# Mutating a nanobody against NleG

The target is the non-LEE-encoded effector NleG from Escherichia coli.

Target sequence: MLRNRILSALPGMGGRNSLQEKISECAFTVDIEKLQCPITLEQPEKGIFVKNSDGSDVCTLFDAAAFSRLTGEDLPHPLTREPITSSMIVSQEQCIYDQAKGNFVIK

Starting nanobody, numbered sequentially along the chain: QVQLVESGGGLVQPGGSLRLSCAASGFISSIDYMYWVRQAPGKGPEWLSHMDLSSGSTKYTDSVKGRFTISRDNAKNTLYLQMNSLKPDDTAVYYCVAMRLSGRMAIYWGQGTQVTVSS

All structures and binding outcomes here are computed predictions, not measurements.

## Design 1: leucine 101 to glycine

Changing leucine 101 to glycine in CDR3 is predicted to destabilize the complex. The leucine only grazes the target's Ile39 and Arg69, yet without it the nanobody cannot be placed reliably. Such light contacts explain little, though glycine may make the loop too flexible. The starting nanobody remains the current lead.

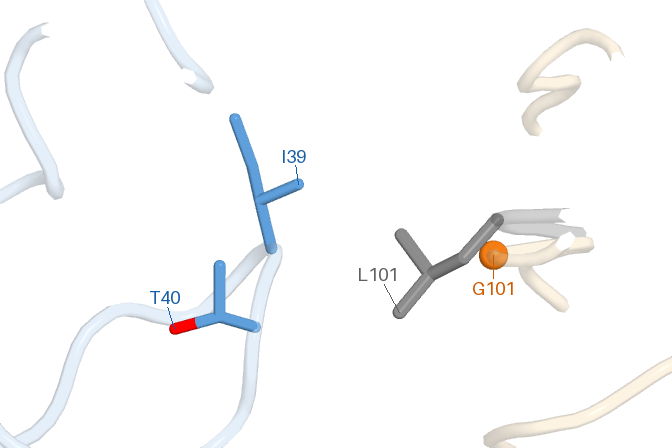
Leucine 101 to glycine, overlaid on the earlier pose near target Ile39 and Thr40, with the old side chain gray, the new residue orange and the target blue. These views use one predicted model apiece and draw its polar contacts as dashes; a bond that most other predictions lack is treated as absent in the text.

## Design 2: methionine 99 to tryptophan, leucine 101 to valine, methionine 105 to histidine

Predicted affinity is lower with these three CDR3 mutations, and the binding geometry is uncertain. In the current lead, Met99 rests on the target's Ile39, and Met105 on its Arg69, Leu70, Glu73 and Leu75. Rigid rings may fit this surface less easily than flexible methionines, but no single mutation can be blamed.

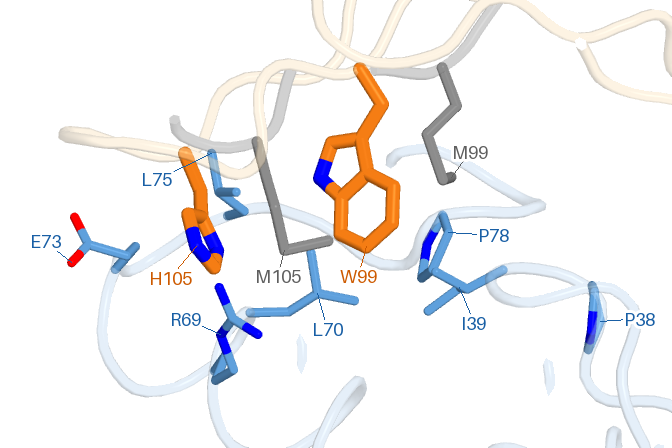
Methionine 105 to histidine and methionine 99 to tryptophan, with target Ile39, Arg69, Leu70 and Leu75.

## Design 3: histidine 50 to alanine

Histidine 50 to alanine, in CDR2, is predicted to stabilize the complex greatly, and this design becomes the current lead. Both side chains lie against the target's Leu41, so the small, nonpolar alanine may simply seat there more comfortably. In this model, the nanobody's Tyr33, Asp52 and Leu101 also reach the target's N-terminal Leu2, Arg5 and Ile6, respectively.

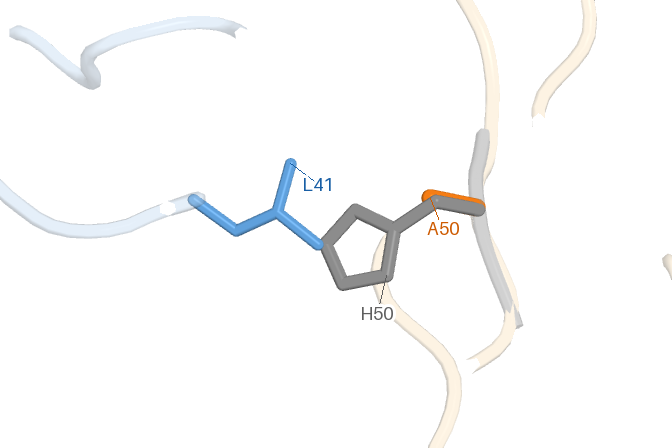
Histidine 50 to alanine beside target Leu41, with the old binder overlaid on the new pose.

## Design 4: tyrosine 33 to glutamate, leucine 101 to serine, glycine 103 to threonine

Together these mutations give much lower predicted affinity and no dependable pose. In the current lead, Tyr33 of CDR1 contacts target Leu2 and Leu41 and hydrogen-bonds to the target's Pro38 backbone. Leu101 covers target Ile6, and the Gly103 backbone bonds to target Arg69. Making two packing side chains more polar plausibly contributes.

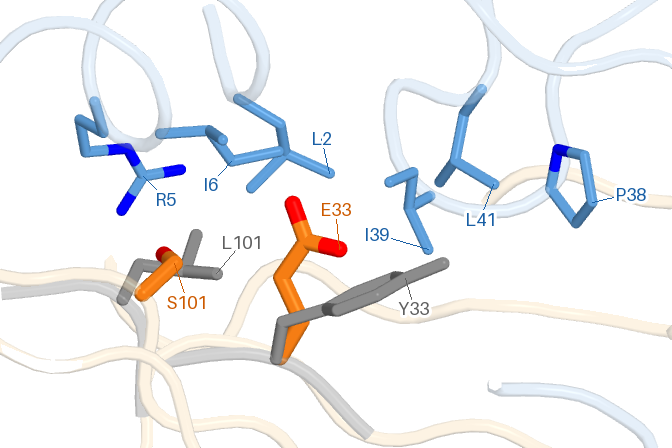
Tyrosine 33 to glutamate and leucine 101 to serine, overlaid on the earlier pose near target Leu2, Ile6 and Leu41.

## Design 5: arginine 104 to lysine

Arginine 104 to lysine leaves predicted affinity about the same. Either CDR3 side chain carries a positive charge and only brushes the target's Glu73, so little changes at the interface. The current lead keeps arginine.

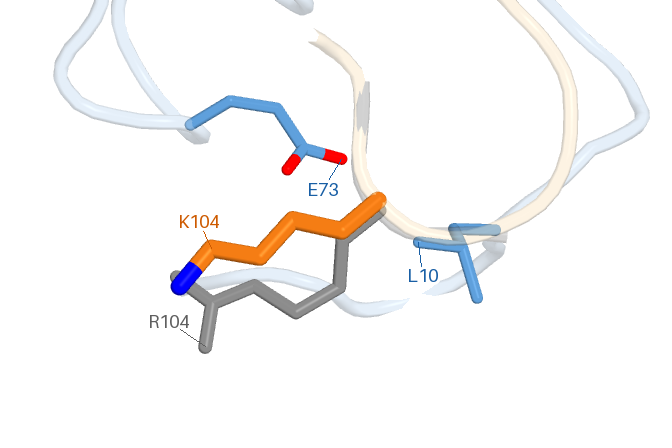
Arginine 104 to lysine, with target Leu10 and Glu73.

## Design 6: leucine 101 to asparagine

With leucine 101 changed to asparagine, predicted affinity is lower. Asn101 makes a backbone hydrogen bond to target Arg69 but gives up the packing against target Ile6. The nanobody's Tyr33 also loses target Leu2 and Pro38, and its Met105 loses target Leu75. The new bond apparently does not repay these losses.

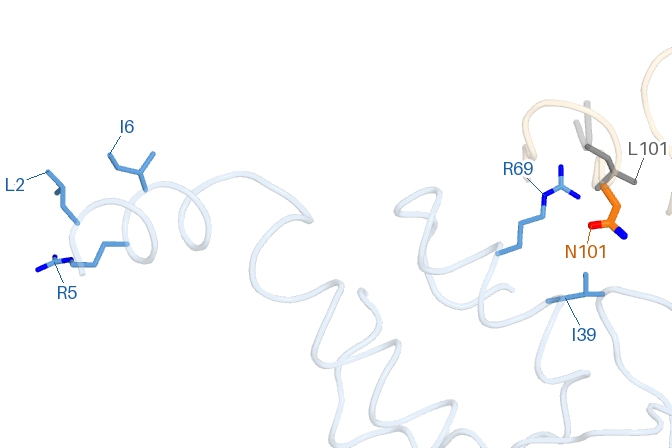
Leucine 101 to asparagine, with target Ile6, Ile39 and Arg69.

## Design 7: serine 54 to asparagine, leucine 101 to tyrosine, arginine 104 to asparagine

This combination is predicted to destabilize the complex. The pose shifts, and Tyr101 lies against target Ile39 and Ala66, with a backbone bond to target Arg69. Asn104 stays peripheral. In CDR2, Asn54 loses serine's hydrogen bond to target Arg5, while Tyr33 again releases target Leu2 and Pro38. These losses may outweigh the new contacts.

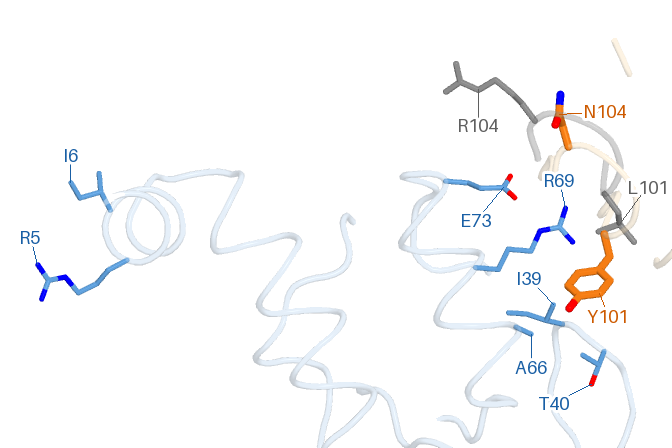
Leucine 101 to tyrosine and arginine 104 to asparagine, with target Ile39, Ala66, Arg69 and Glu73.

## Design 8: aspartate 52 to methionine, arginine 104 to tyrosine, isoleucine 107 to leucine

Predicted affinity is far lower for this trio, and no convincing placement emerges. Methionine cannot keep the salt bridge between Asp52 of CDR2 and target Arg5. Leucine also reshapes the CDR3 side chain that meets target Leu75 and Pro78. Either could matter, as could the bulky ring at the lightly engaged position 104.

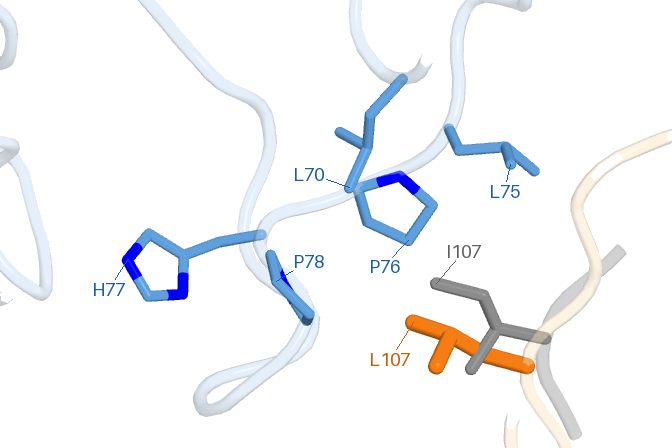
Isoleucine 107 to leucine, with target Leu70, Leu75 and Pro78.

## Design 9: methionine 105 to phenylalanine

Methionine 105 to phenylalanine is predicted to destabilize the complex severely. Methionine fits against the target's Arg69, Glu73 and Leu75, whereas the ring meets its Ile6 and Leu75 in a shifted pose. The nanobody's Tyr33 and Tyr35 lose their original hydrogen bonds to the target backbone, although Tyr35 finds another. The helix surface seems to suit a slender, flexible chain.

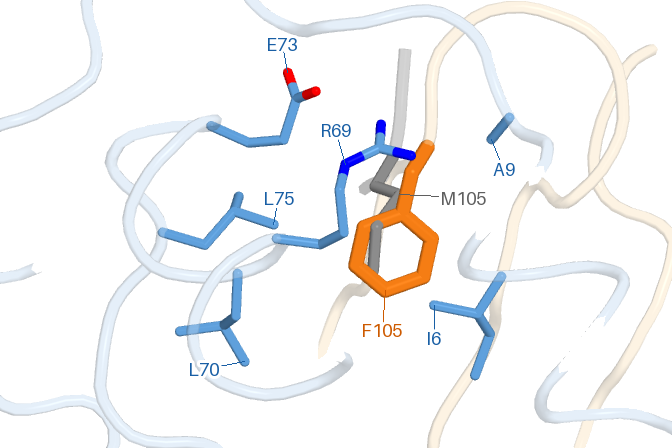
Methionine 105 to phenylalanine, with target Ile6, Arg69, Glu73 and Leu75.

## Design 10: aspartate 52 to glutamine, glycine 103 to tyrosine, methionine 105 to glutamate

Much lower predicted affinity follows these mutations, with the pose left unresolved. Gln52 lacks the charge that pairs with target Arg5, and Tyr103 adds bulk where the loop backbone bonds to target Arg69. Glu105 would bring a negative charge beside target Glu73. Each is a plausible liability.

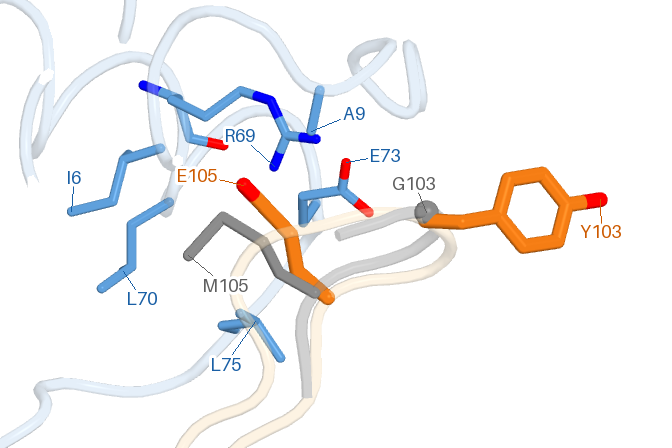
Methionine 105 to glutamate and glycine 103 to tyrosine, overlaid on the earlier pose near target Arg69, Glu73 and Leu75.

## Design 11: aspartate 52 to glutamine

On its own, aspartate 52 to glutamine lowers predicted affinity. Aspartate contacts target Leu2 and forms a salt bridge with target Arg5, while the neutral glutamine merely skims target Leu41. Hydrogen bonds gained elsewhere do not appear to compensate, suggesting that the charge pair matters in this pose.

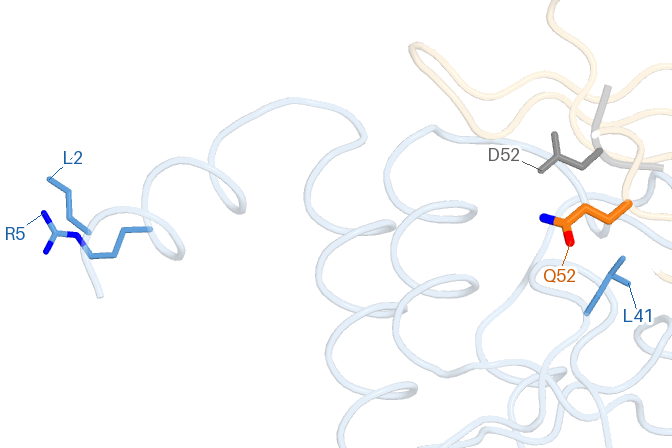
Aspartate 52 to glutamine, with target Leu2, Arg5 and Leu41.

## Design 12: tyrosine 35 to phenylalanine, glycine 103 to serine, methionine 105 to leucine

These substitutions are predicted to destabilize the complex strongly, leaving its arrangement in doubt. Phe35 in CDR1 lacks the hydroxyl that bonds to the backbone of target Pro78. Ser103 may restrict the loop near target Arg69, and branched Leu105 may fit the helix poorly. Their effects cannot be separated.

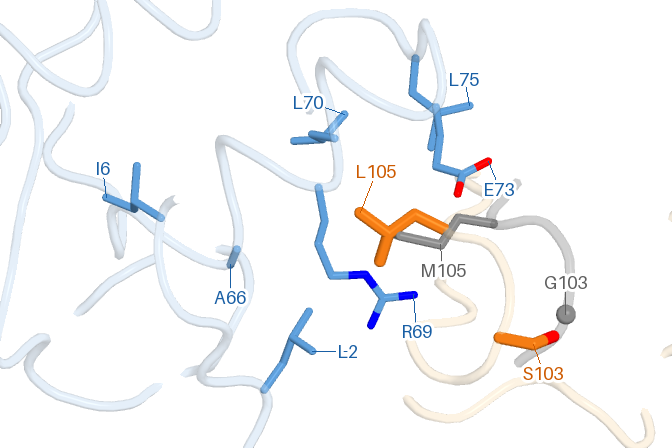
Methionine 105 to leucine and glycine 103 to serine, with target Arg69, Leu70, Glu73 and Leu75.

## Design 13: serine 54 to aspartate

Predicted affinity is essentially unchanged by serine 54 to aspartate. Serine hydrogen-bonds to target Arg5, while aspartate makes only glancing contact despite its complementary charge. That bond seems dispensable, though the current lead retains serine.

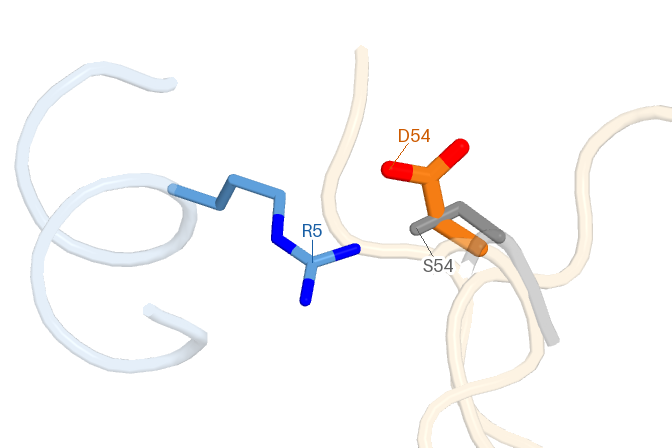
Serine 54 to aspartate, with target Arg5.

## Design 14: leucine 101 to aspartate

Changing leucine 101 to aspartate makes predicted affinity far lower, and the nanobody finds no well-defined position. A carboxylate replaces the hydrocarbon against target Ile6. Since neutral asparagine costs less, partly burying a charge may add to the penalty.

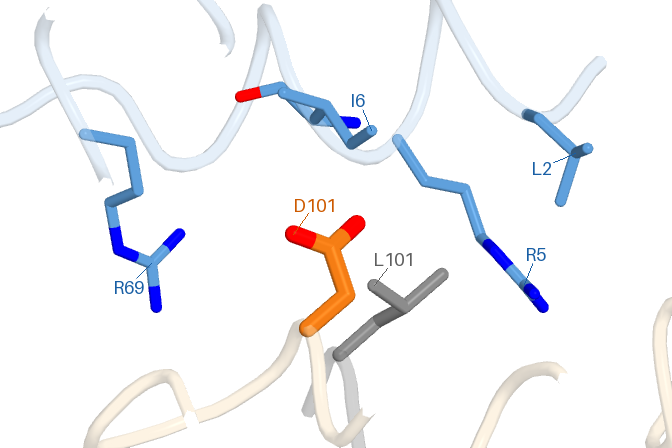
Leucine 101 to aspartate, with target Arg5, Ile6 and Arg69.

## Design 15: alanine 50 to histidine, leucine 101 to asparagine, isoleucine 107 to methionine

A large destabilization is predicted for this set, with no trustworthy pose. It restores histidine beside target Leu41 and removes leucine from target Ile6, both unfavorable in earlier single comparisons. The effect of Met107, replacing the isoleucine against target Leu75 and Pro78, is unknown.

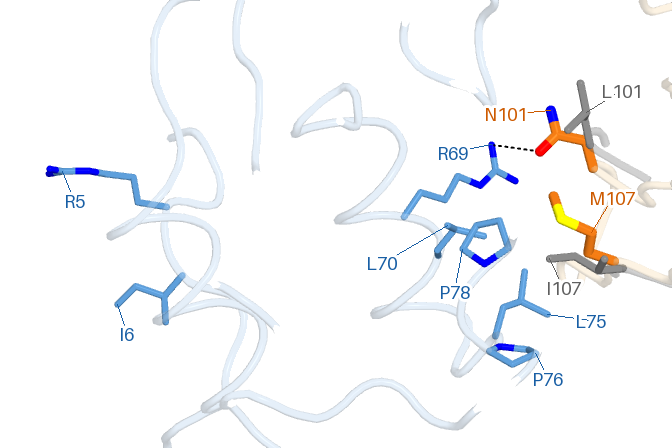
Leucine 101 to asparagine and isoleucine 107 to methionine, with target Ile6, Arg69, Leu75 and Pro78.

## Design 16: lysine 59 to isoleucine

Lysine 59 to isoleucine, in CDR2, has little effect on predicted affinity. Isoleucine keeps contact with target Leu41 and adds target Gln36, but loses lysine's hydrogen bond to the Leu41 backbone. Tyr33 also loses its bond to target Pro38. Extra packing may offset these losses, and the current lead keeps lysine.

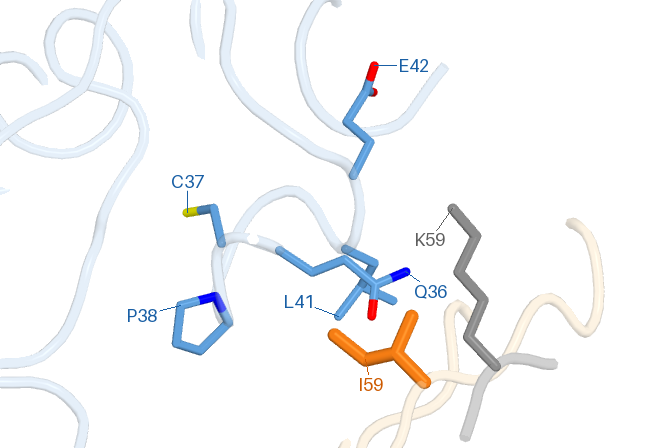
Lysine 59 to isoleucine, with target Gln36, Leu41 and Glu42.

## Design 17: tyrosine 35 to valine, leucine 101 to asparagine, isoleucine 107 to phenylalanine

Predicted affinity is higher with these mutations, which join Ala50 in the current lead. The pose shifts, and Val35 gives up tyrosine's bond to target Pro78 without finding a lasting partner. Asn101 leaves target Ile6, bonding to the backbone of target Ile39 and, through its own backbone, to target Arg69. Phe107 keeps target Pro78 and exchanges target Leu75 for Leu70.

Elsewhere, Lys59 gains a salt bridge with target Glu42 and Met99 reaches target Leu41, while Tyr33 loses target Leu2 and Pro38. Because Asn101 alone is unfavorable, the gain appears to need one or both accompanying mutations.

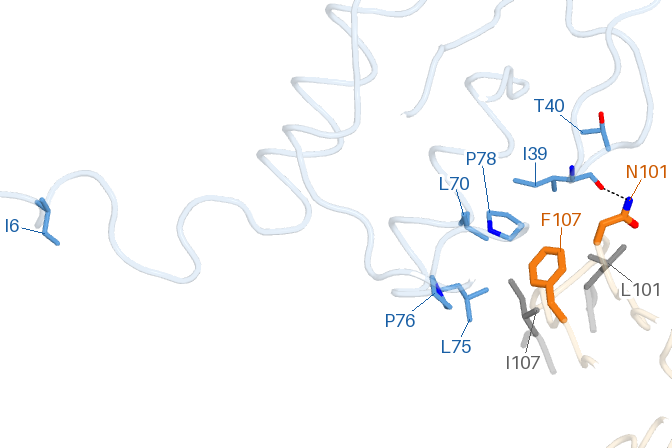
Isoleucine 107 to phenylalanine and leucine 101 to asparagine, with target Ile39, Leu70 and Pro78.

## Design 18: asparagine 101 to isoleucine, arginine 104 to lysine, methionine 105 to phenylalanine

Relative to the current lead, these mutations are predicted to destabilize the complex greatly. Ile101 meets target Arg5 and Ile6 but loses the hydrogen bond to target Ile39. Phe105 also leaves that residue, adding target Ile6 and Leu75, while Lys104 remains marginal. Asp52 regains its salt bridge with target Arg5, but Lys59 loses target Glu42 and Met99 loses target Ile39 and Leu41. The N-terminal contacts seem a poor trade for that loop.

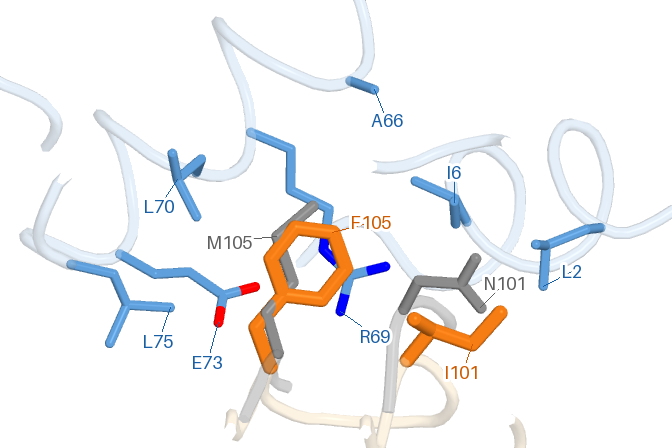
Methionine 105 to phenylalanine and asparagine 101 to isoleucine near target Ile6, Arg69 and Leu75, with the old binder overlaid on the new pose.

## The resulting nanobody

Design 17 is the best overall, carrying tyrosine 35 to valine, histidine 50 to alanine, leucine 101 to asparagine and isoleucine 107 to phenylalanine. Its predicted affinity is much higher than the starting nanobody's, and its interface is modelled with moderate confidence.

Final sequence: QVQLVESGGGLVQPGGSLRLSCAASGFISSIDYMVWVRQAPGKGPEWLSAMDLSSGSTKYTDSVKGRFTISRDNAKNTLYLQMNSLKPDDTAVYYCVAMRNSGRMAFYWGQGTQVTVSS

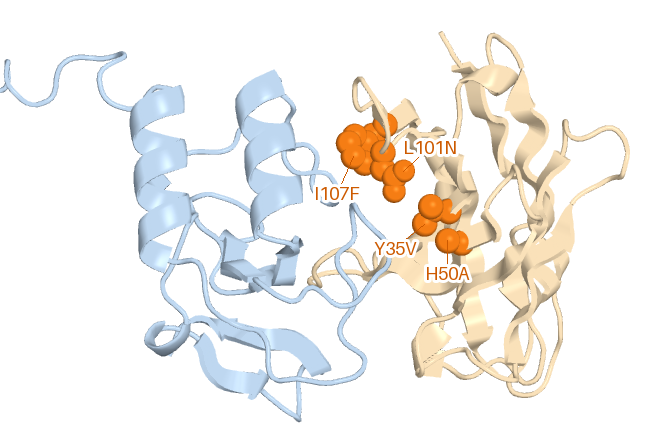
The final complex, with the target pale blue, the nanobody pale orange and the mutated side chains as orange spheres.

## What NleG wants from a binder

The predictions favor a binder that grips the target's loop from Gln36 to Glu42, its helix from Arg69 to Glu73, and its loop from Pro78 to Arg81. At the first loop, the nanobody supplies aromatic Tyr33, nonpolar Met99 and positively charged Lys59. Small alanine in place of histidine at position 50 gives the clearest single gain.

At the helix, the models favor flexible Met105 and backbone hydrogen bonds from nanobody positions 101 and 103, with glycine retained at 103. Nonpolar Phe107 and the framework's Pro45 and Trp109 cover the last loop. Val35, Asn101 and Phe107 are supported only as a group.

The predictions argue against phenylalanine at 105, and against glycine, aspartate or an unaccompanied asparagine at 101. They also favor keeping Asp52 charged wherever it pairs with target Arg5. Nanobody positions 54, 59 and 104 tolerate the single substitutions tried, without a predicted gain.